# Editing a Nanobody Against a Bacterial DUF2924 Protein

The target is a bacterial DUF2924 domain-containing protein.

Target sequence: MHLRQSGDWIAKGVRFPAGTEFRAHHKGQTYLARVESGALVLNGKRYDSPSAAAVSITGSAVNGWRFWEGRLPGEASWKMIESLRRSVK

Starting nanobody, numbered sequentially along the chain: QVQLVESGGGLVQAGGSLRLSCAASGFIEDADLMAWYRQAPGKEREWVAAIVDGGGGTKYADSVKGRFTISRDNAKNTVYLQMNSLKPEDTAVYYCYVFDDGDYWGQGTQVTVSA

Modelled complex:
């Protein structure tokens, strides 16, 4: 991480630093993704939304903000990524 | 808060077409997910079609692929479902769904396809 380039991913106003990890459980399987080069990367493919990545796993409509847990660089805990998306009610 | 109102349902003969509309009271241009679901009597609600943000494109349940098309008109704040080549099995209450800052569901519109 020595070059100044945009490696962070911004989705719906939430900043996910480069290297942020994502995990999800679906039908007994664990799926892992991470922020690389400004996007969520899952199995080598780039997605610009958590829902797009989730649908690639489930094959049906699913809310990716409630599908993925995230862990930011340097943090120990996983959080449902919807919790990072605090909107004015 | 978004309120969704479906319209365009009705009675149609097999082989016919209908276009459903889902008008939103709030801004939906940046919604993460917009979808149609349906529920036939005695069955669980099932997903039919979706527009998925972030390059996810449009997605369809296998039972409707090639016959149904989901689209949206951001200027009118409306999501559509074009249903062609309708079959009696498509009979259901159709629900619009939007995820943005929360889950929003319409109250549904009845589609009845007669043999």
């Amino acid at each position: 991480m020595h070059l100044r380039q945009s490696g962070d991913w911004i989705a719906k106003g939430v900043r996910f630093p480069a290297g942020t990890e994502f995990r999800a459980h679906h039908k007994g399987q664990t799926y892992l993704a991470r922020v690389e080069s400004g996007a969520l990367v899952l199995n080598g493919k780039r997605y610009d939304s958590p829902s797009a990545a989730a649908v690639s796993i489930t094959g049906s409509a699913v809310n990716g903000w409630r599908f993925w847990e995230g862990r930011l660089p340097g943090e120990a805990s996983w959080k449902m990524i919807e919790s990072l998306r605090r909107s004015v009610k | 808060q978004v309120q969704l109102v479906e319209s365009g349902g009705g009675l149609v003969q097999a082989g016919g077409s209908l276009r459903l509309s889902c008008a939103a009271s709030g801004f939906i241009e940046d919604a993460d997910l917009m979808a149609w679901y349906r529920q036939a009597p005695g069955k669980e609600r099932e997903w039919v079609a979706a527009i998925v943000d972030g390059g996810g494109g449009t997605k369809y349940a296998d039972s409707v692929k090639g016959r149904f098309t989901i689209s949206r008109d951001n200027a009118k704040n409306t999501v559509y479902l074009q249903m062609n080549s309708l079959k009696p099995e498509d009979t259901a209450v159709y629900y619009c769904y939007v995820f943005d800052d929360g889950d929003y569901w319409g109250q549904g519109t009845q589609v009845t396809v007669s043999a």

All structures here are predicted, and every binding outcome is computed from them rather than measured.

## Mutant 1: Positions 54 and 100

The binder takes two edits, G to S at position 54 in CDR2 and D to L at position 100 in CDR3. Against the target, this form is predicted to perform on a par with the starting sequence, which remains the working design.

G54 forms a backbone-to-backbone hydrogen bond with target D48, whereas serine simply rests against that residue. L100 keeps a backbone hydrogen bond to target R85 but gives up the aspartate's salt bridge to it. Either the lost interactions matter little, or the edits offset each other.

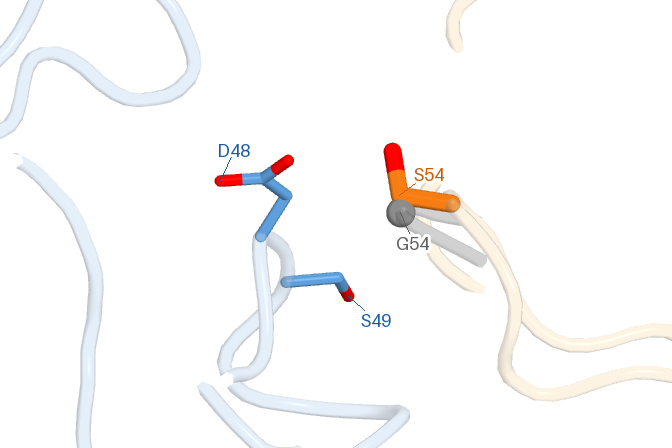
G to S at position 54 beside target D48 and S49, with the old side chain in gray, the new one in orange and target residues in blue. These views use one predicted model apiece and draw its polar contacts as dashes; some don't hold up in repeat predictions, and the text doesn't count them.

## Mutant 2: Position 32

The edit D to E at position 32, in CDR1, helps predicted binding, and the mutant becomes the working design.

D32 lies against target K12 and W65, forms salt bridges with K12 and R85, and hydrogen-bonds to W65. E32 keeps the bond to W65 but settles against target S49 and S51, hydrogen-bonding to both the side chain and backbone of S51. The charge is unchanged, so the gain probably comes from reach: an extra methylene carries the carboxylate to a cluster of hydrogen-bond donors.

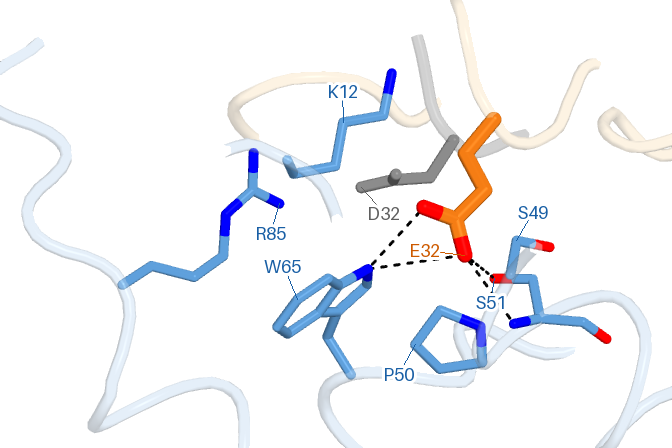
D to E at position 32, with target K12, S49, S51, W65 and R85.

## Mutant 3: Positions 33 and 103

A mutant combining L to A at position 33 in CDR1 with D to Y at position 103 in CDR3 is expected to bind far more weakly than the working design. Neither edit is kept.

L33 ordinarily packs against target A61 and V62, while D103 forms a salt bridge with target R66. The mutant cannot be placed reliably on the target, so its contacts are unknown. Shortening the hydrophobic side chain and removing the charge are both plausible causes.

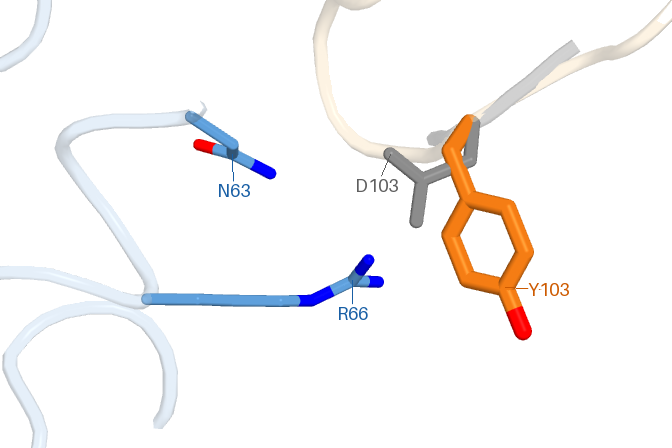
D to Y at position 103 near target N63 and R66, with the mutant laid onto the working design's pose.

## Mutant 4: Positions 32 and 33

Checked by computation, E to L at position 32 with L to G at position 33 looks like a large downgrade, and the working design stands.

No dependable binding geometry emerges. Leucine's side chain cannot make the glutamate's hydrogen bonds to target S51 and W65, and glycine has no side chain to lay against target A61 and V62. Glycine may also loosen CDR1, though these effects cannot be separated.

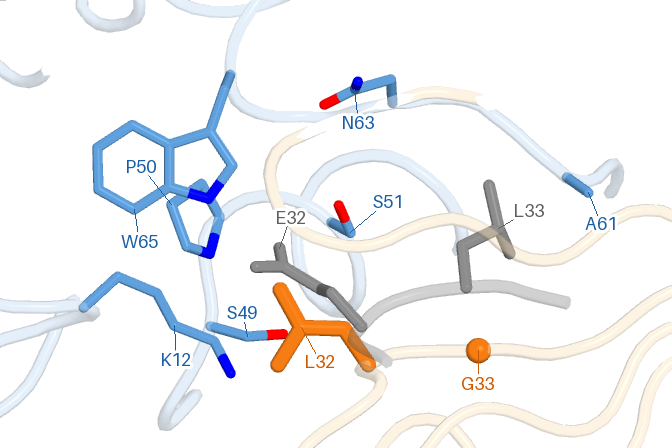
E to L at position 32 and L to G at position 33, with target S49, S51, A61 and W65.

## Mutant 5: Positions 53 and 101

The form carrying D to Y at position 53 in CDR2 and D to E at position 101 in CDR3 is predicted to perform worse than the working design, and is set aside.

D53 only grazes target S49 and A52, while Y53 makes a backbone hydrogen bond to S49. D101 brushes target R85 and K89, and E101 retains just the faint contact with R85. These small shifts do not explain the decline.

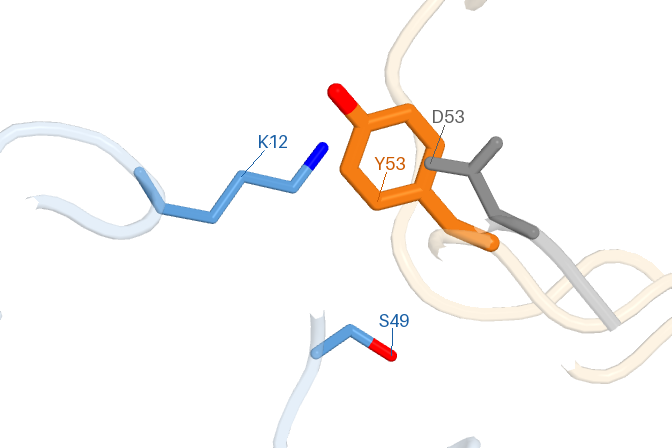
D to Y at position 53, with target K12 and S49.

## Mutant 6: Position 35

The edit A to K at position 35, at the end of CDR1, hurts modelled binding and is not carried forward.

The alanine makes only glancing contact with target A61, and with lysine the binder's placement becomes uncertain. A long, charged side chain may not fit where a methyl group sits. Light contact does not necessarily mean spare room.

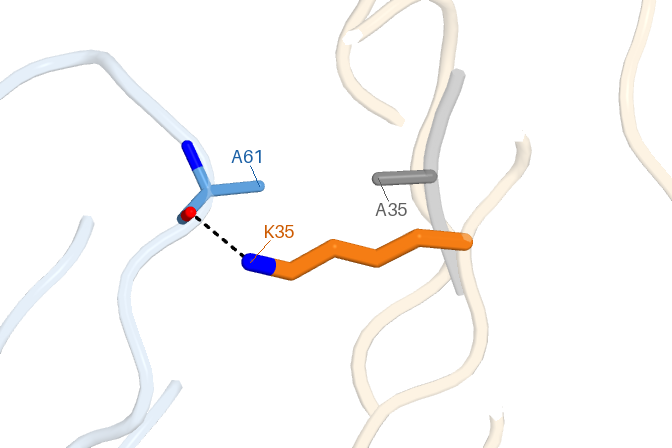
A to K at position 35, with target A61.

## Mutant 7: Position 99

With F to K at position 99, in CDR3, the mutant is expected to show much weaker binding than the working design, so phenylalanine stays.

F99 packs against target N63 and W65, whereas the lysine mutant yields no trustworthy complex. A flat, nonpolar ring probably suits the tryptophan surface better than a flexible, charged chain does. Nearby target R66 and R85 may also repel lysine.

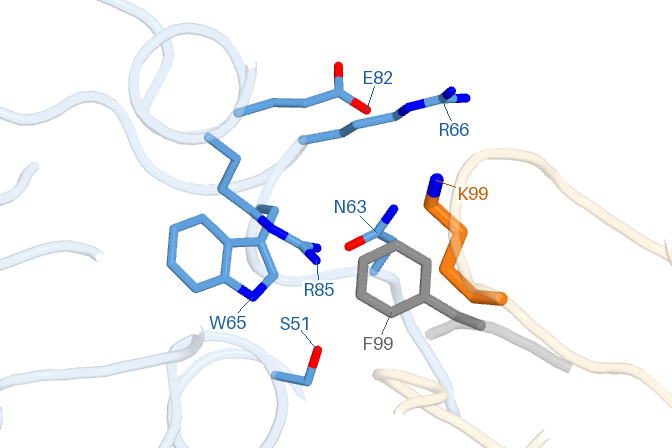
F to K at position 99, with target N63, W65, R66 and R85.

## Mutant 8: Position 32

In the model, E to Y at position 32 looks like a severe downgrade, and the working design keeps its glutamate.

E32 fits against target S49 and S51 and hydrogen-bonds to S51 and W65. With tyrosine, the arrangement of the complex is unresolved. Although tyrosine can form hydrogen bonds, its bulky, neutral ring is probably a poor substitute for a carboxylate that accepts them from several directions.

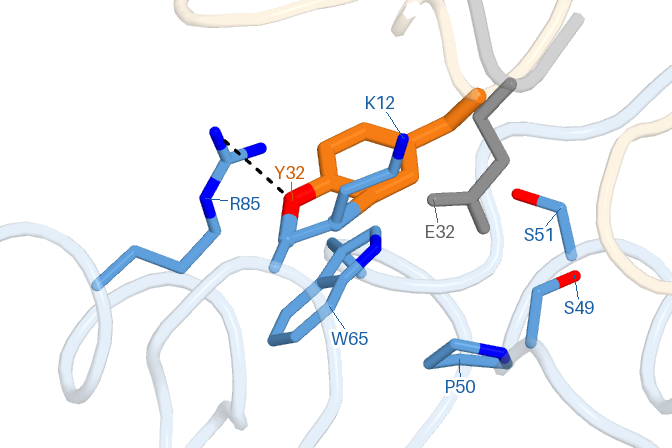
E to Y at position 32, with target K12, S49, S51 and W65.

## Mutant 9: Positions 33 and 99

Against the target, the form with L to P at position 33 and F to E at position 99 is predicted to perform worse than the working design. Both edits are dropped.

P33 still touches target A61 but exchanges V62 for N63. E99 contacts and hydrogen-bonds to target N63, but lacks the ring's packing on W65. Elsewhere, binder A50 gains contact with target A61, and binder E32 loses contact with target S49. The new interactions apparently fail to repay the lost packing.

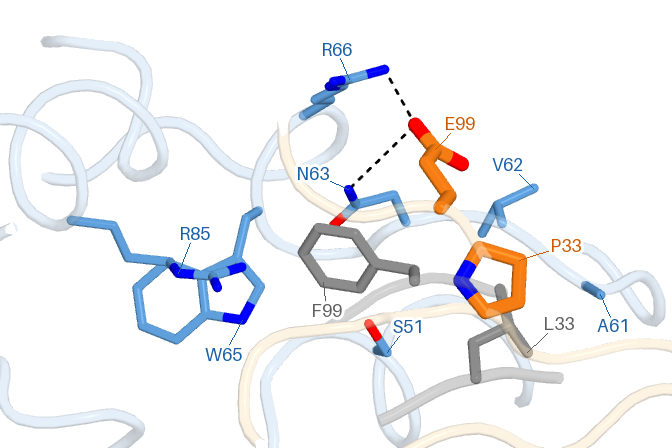
L to P at position 33 and F to E at position 99, with target A61, V62, N63 and W65.

## Mutant 10: Position 54

The edit G to L at position 54 is neutral for predicted binding, leaving the working design unchanged.

G54 now only skims target D48, and leucine packs against it. Binder E32 and A50 also gain contacts with target K12 and A61, respectively. More contact need not mean a better design, perhaps because a nonpolar side chain gains little beside an aspartate.

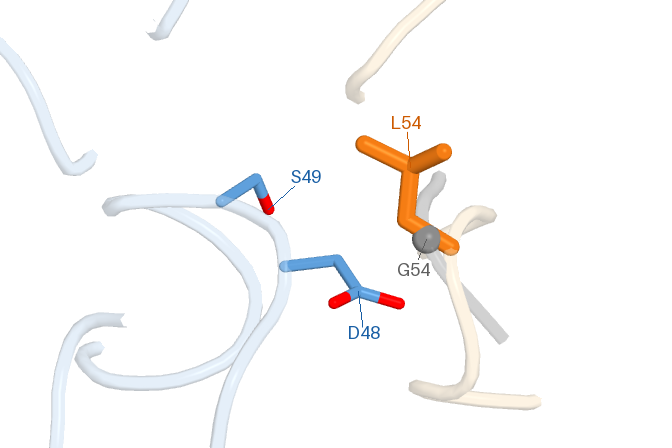
G to L at position 54, with target D48 and S49.

## Mutant 11: Positions 53 and 102

The mutant with D to T at position 53 and G to D at position 102, in CDR3, is expected to bind more strongly than the working design, and replaces it.

T53 turns a marginal contact with target S49 into a backbone hydrogen bond. Position 102 has no steady target contact before or after. Around them, binder E32 and F99 gain packing on target K12, D100 moves its backbone hydrogen bond from target R85 to K12, and binder D30 loses its own to K12.

This rearrangement may underlie the gain, but neither edit can be credited alone. The S49 bond is an incomplete explanation, since mutant 5 also has it.

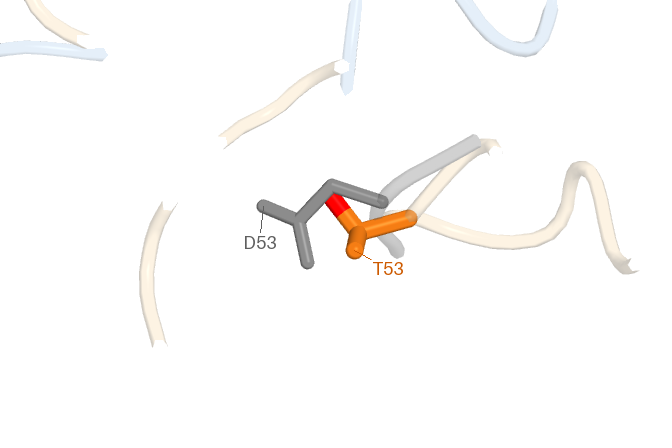
D to T at position 53, with no target residue close enough to be drawn.

## Mutant 12: Position 100

Evaluated computationally, D to A at position 100 looks like an upgrade, and it joins the working design.

Alanine keeps the backbone hydrogen bond to target K12 but loses the salt bridge. Binder D30 now makes both kinds of contact with K12. Meanwhile, binder W47 loses contact with target G59, and binder D101 loses a salt bridge to target R85. As mutant 1 also suggests, position 100 seems to need no charge, possibly because other acidic residues can partner the lysine.

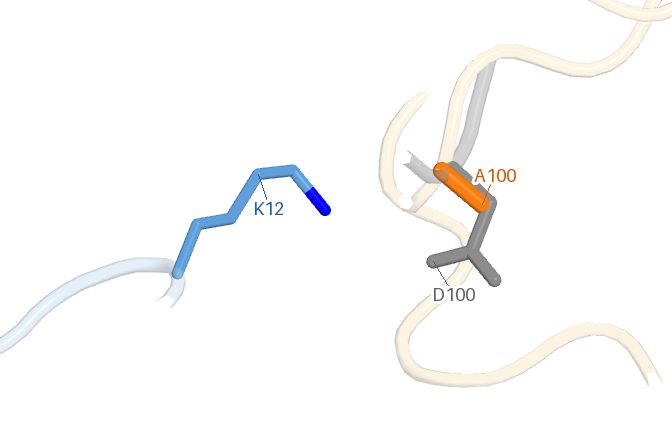
D to A at position 100, with target K12.

## Mutant 13: Positions 34 and 53

The form with M to L at position 34 in CDR1 and T to D at position 53 is predicted to perform about as well as the working design, and is not adopted.

Neither residue at position 34 steadily touches the target. D53 preserves threonine's backbone hydrogen bond to target S49. Binder L33 gains contact with target S51, while binder D30 loses its bonds to target K12. Threonine therefore appears dispensable at position 53, at least alongside L34.

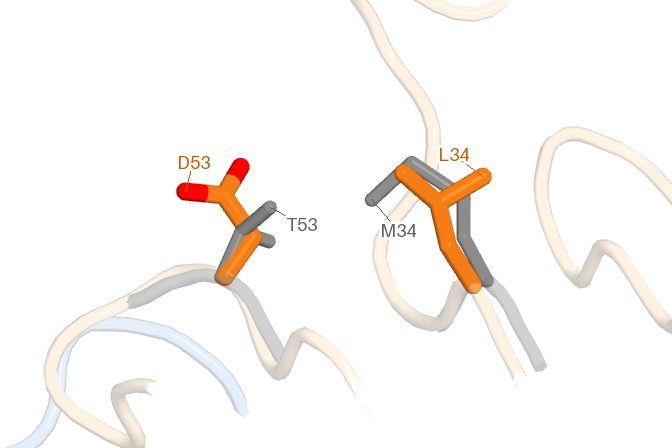
M to L at position 34 and T to D at position 53, with no target residue near enough to be shown.

## Mutant 14: Positions 53 and 54

Pairing T to D at position 53 with G to K at position 54 helps computed binding. Both edits enter the working design.

In place of threonine's backbone bond, D53 hydrogen-bonds to target S49 through its side chain and lies against target D48, despite their like charges. K54 loses the glycine's backbone bond to D48 and makes no steady target contact. Binder L33 and K59 gain packing on target V62 and G59, respectively, while binder V52 loses contact with target S51.

The lysine may soften the repulsion between the aspartates or shift the loop. Comparison with mutant 13 hints that K54 matters, but the edit at position 34 there prevents a clean test.

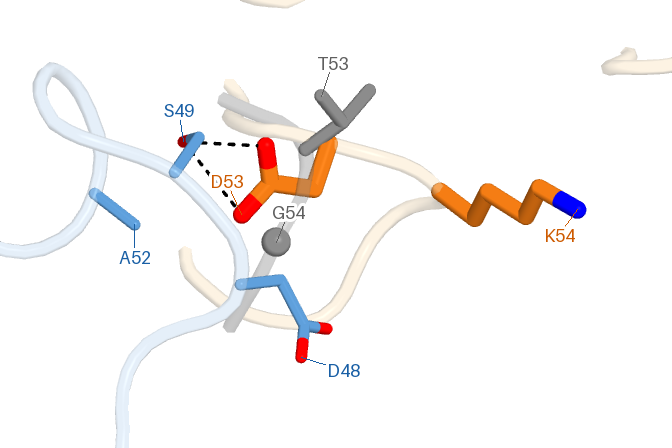
T to D at position 53 and G to K at position 54, with target D48, S49 and A52.

## Mutant 15: Positions 101 and 103

A mutant with D to Y at position 101 and D to W at position 103 is expected to show far weaker binding than the working design, and is discarded.

D101 makes a backbone hydrogen bond to target R85, and D103 pairs with target R66. The aromatic replacements leave the complex too uncertain to assign contacts. This arginine-bearing surface probably prefers small acids. Mutant 3 also loses D103 and fares badly, although neither mutant isolates that position.

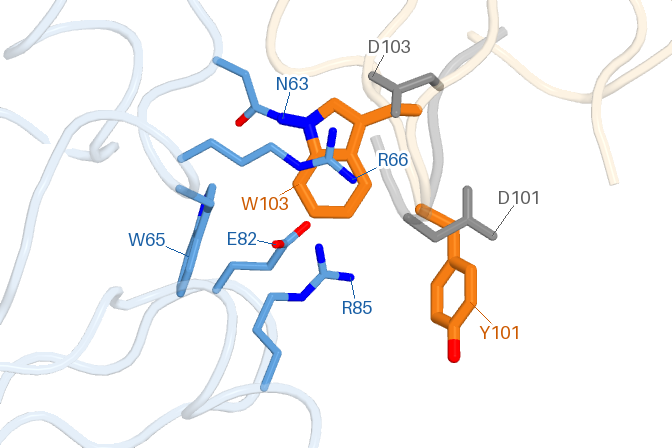
D to Y at position 101 and D to W at position 103, with target W65, R66, E82 and R85.

## Mutant 16: Positions 59 and 99

By prediction, K to F at position 59 in CDR2 with F to W at position 99 looks like a major downgrade. The working design is retained.

F59 keeps the lysine's contact with target V55 but not with G59. W99 still packs against target N63 and W65 and adds a hydrogen bond to N63, yet loses contact with K12. Binder A100 loses its bond to target K12, and binder D53 loses both its bond to target S49 and its closeness to D48. The larger ring may displace its neighbours, though the edit at position 59 could also be responsible.

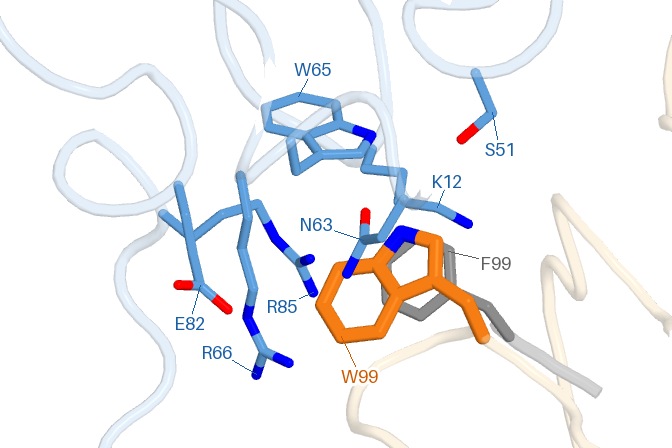
F to W at position 99, with target K12, N63, W65 and R66.

## Mutant 17: Positions 32 and 99

Against the target, the form with E to N at position 32 and F to N at position 99 is predicted to perform far worse than the working design. Neither edit is kept.

By now E32 has a salt bridge to target K12 as well as its hydrogen bonds to S51 and W65, and F99 packs against target K12, N63 and W65. The mutant finds no convincing orientation. Asparagine lacks both glutamate's reach and charge and phenylalanine's nonpolar face, so it probably serves poorly in either role.

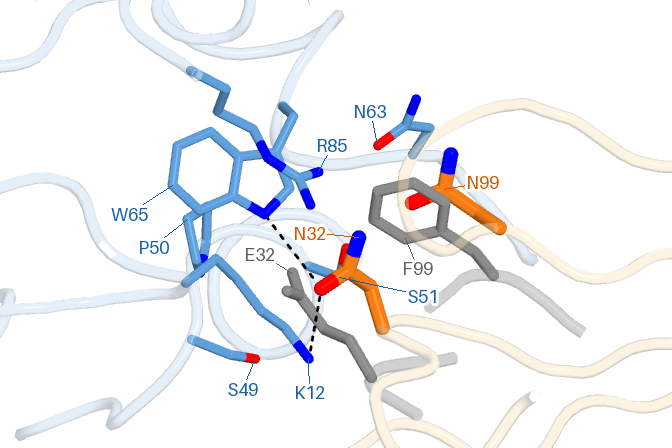
E to N at position 32 and F to N at position 99, with target K12, S51, N63 and W65.

## The Resulting Design

The best design overall is mutant 14: QVQLVESGGGLVQAGGSLRLSCAASGFIEDAELMAWYRQAPGKEREWVAAIVDKGGGTKYADSVKGRFTISRDNAKNTVYLQMNSLKPEDTAVYYCYVFADDDYWGQGTQVTVSA

It differs from the start by D to E at position 32, G to K at position 54, D to A at position 100 and G to D at position 102. Position 53 has returned to aspartate. Its predicted binding is far better than that of the starting nanobody, and its interface is modelled with confidence.

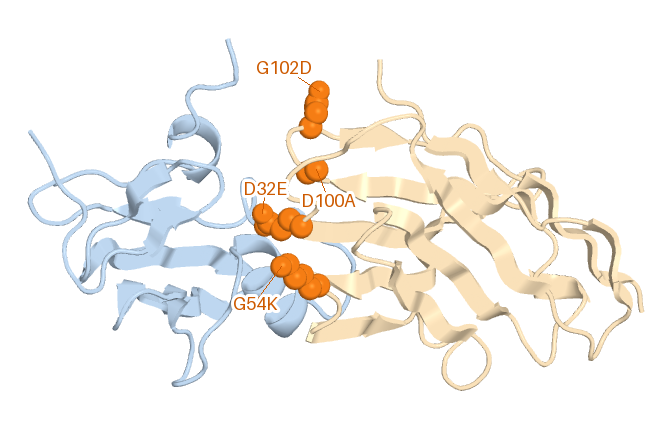
The whole final complex, with the target in pale blue, the binder in pale orange and the side chains that differ from the start as orange spheres.

## What This Target Wants From a Binder

The predictions most clearly favor glutamate at binder position 32, reaching target K12, S51 and W65, and phenylalanine at position 99, lying against target K12, N63 and W65. Paired edits give less direct support to leucine at position 33, against target A61 and V62, and to aspartate at position 103, opposite target R66. Binder W47, A50, V52 and K59 supply further packing, on target helix residues A52 and V55 and the loop from G59 to A61.

Binder positions 30, 100 and 101 contribute backbone hydrogen bonds, and alanine is favored over aspartate at position 100. Position 54 tolerates varied side chains, and position 53 accepts aspartate or threonine. K54 and D102 belong to the favored design without steadily touching the target, so their individual roles remain uncertain.

The predictions disfavor shortening or neutralizing binder E32, putting a charged or small polar residue at position 99, and placing lysine at position 35. They also count against the combinations that shrink L33, replace D103 with an aromatic residue, or enlarge F99 alongside phenylalanine at position 59.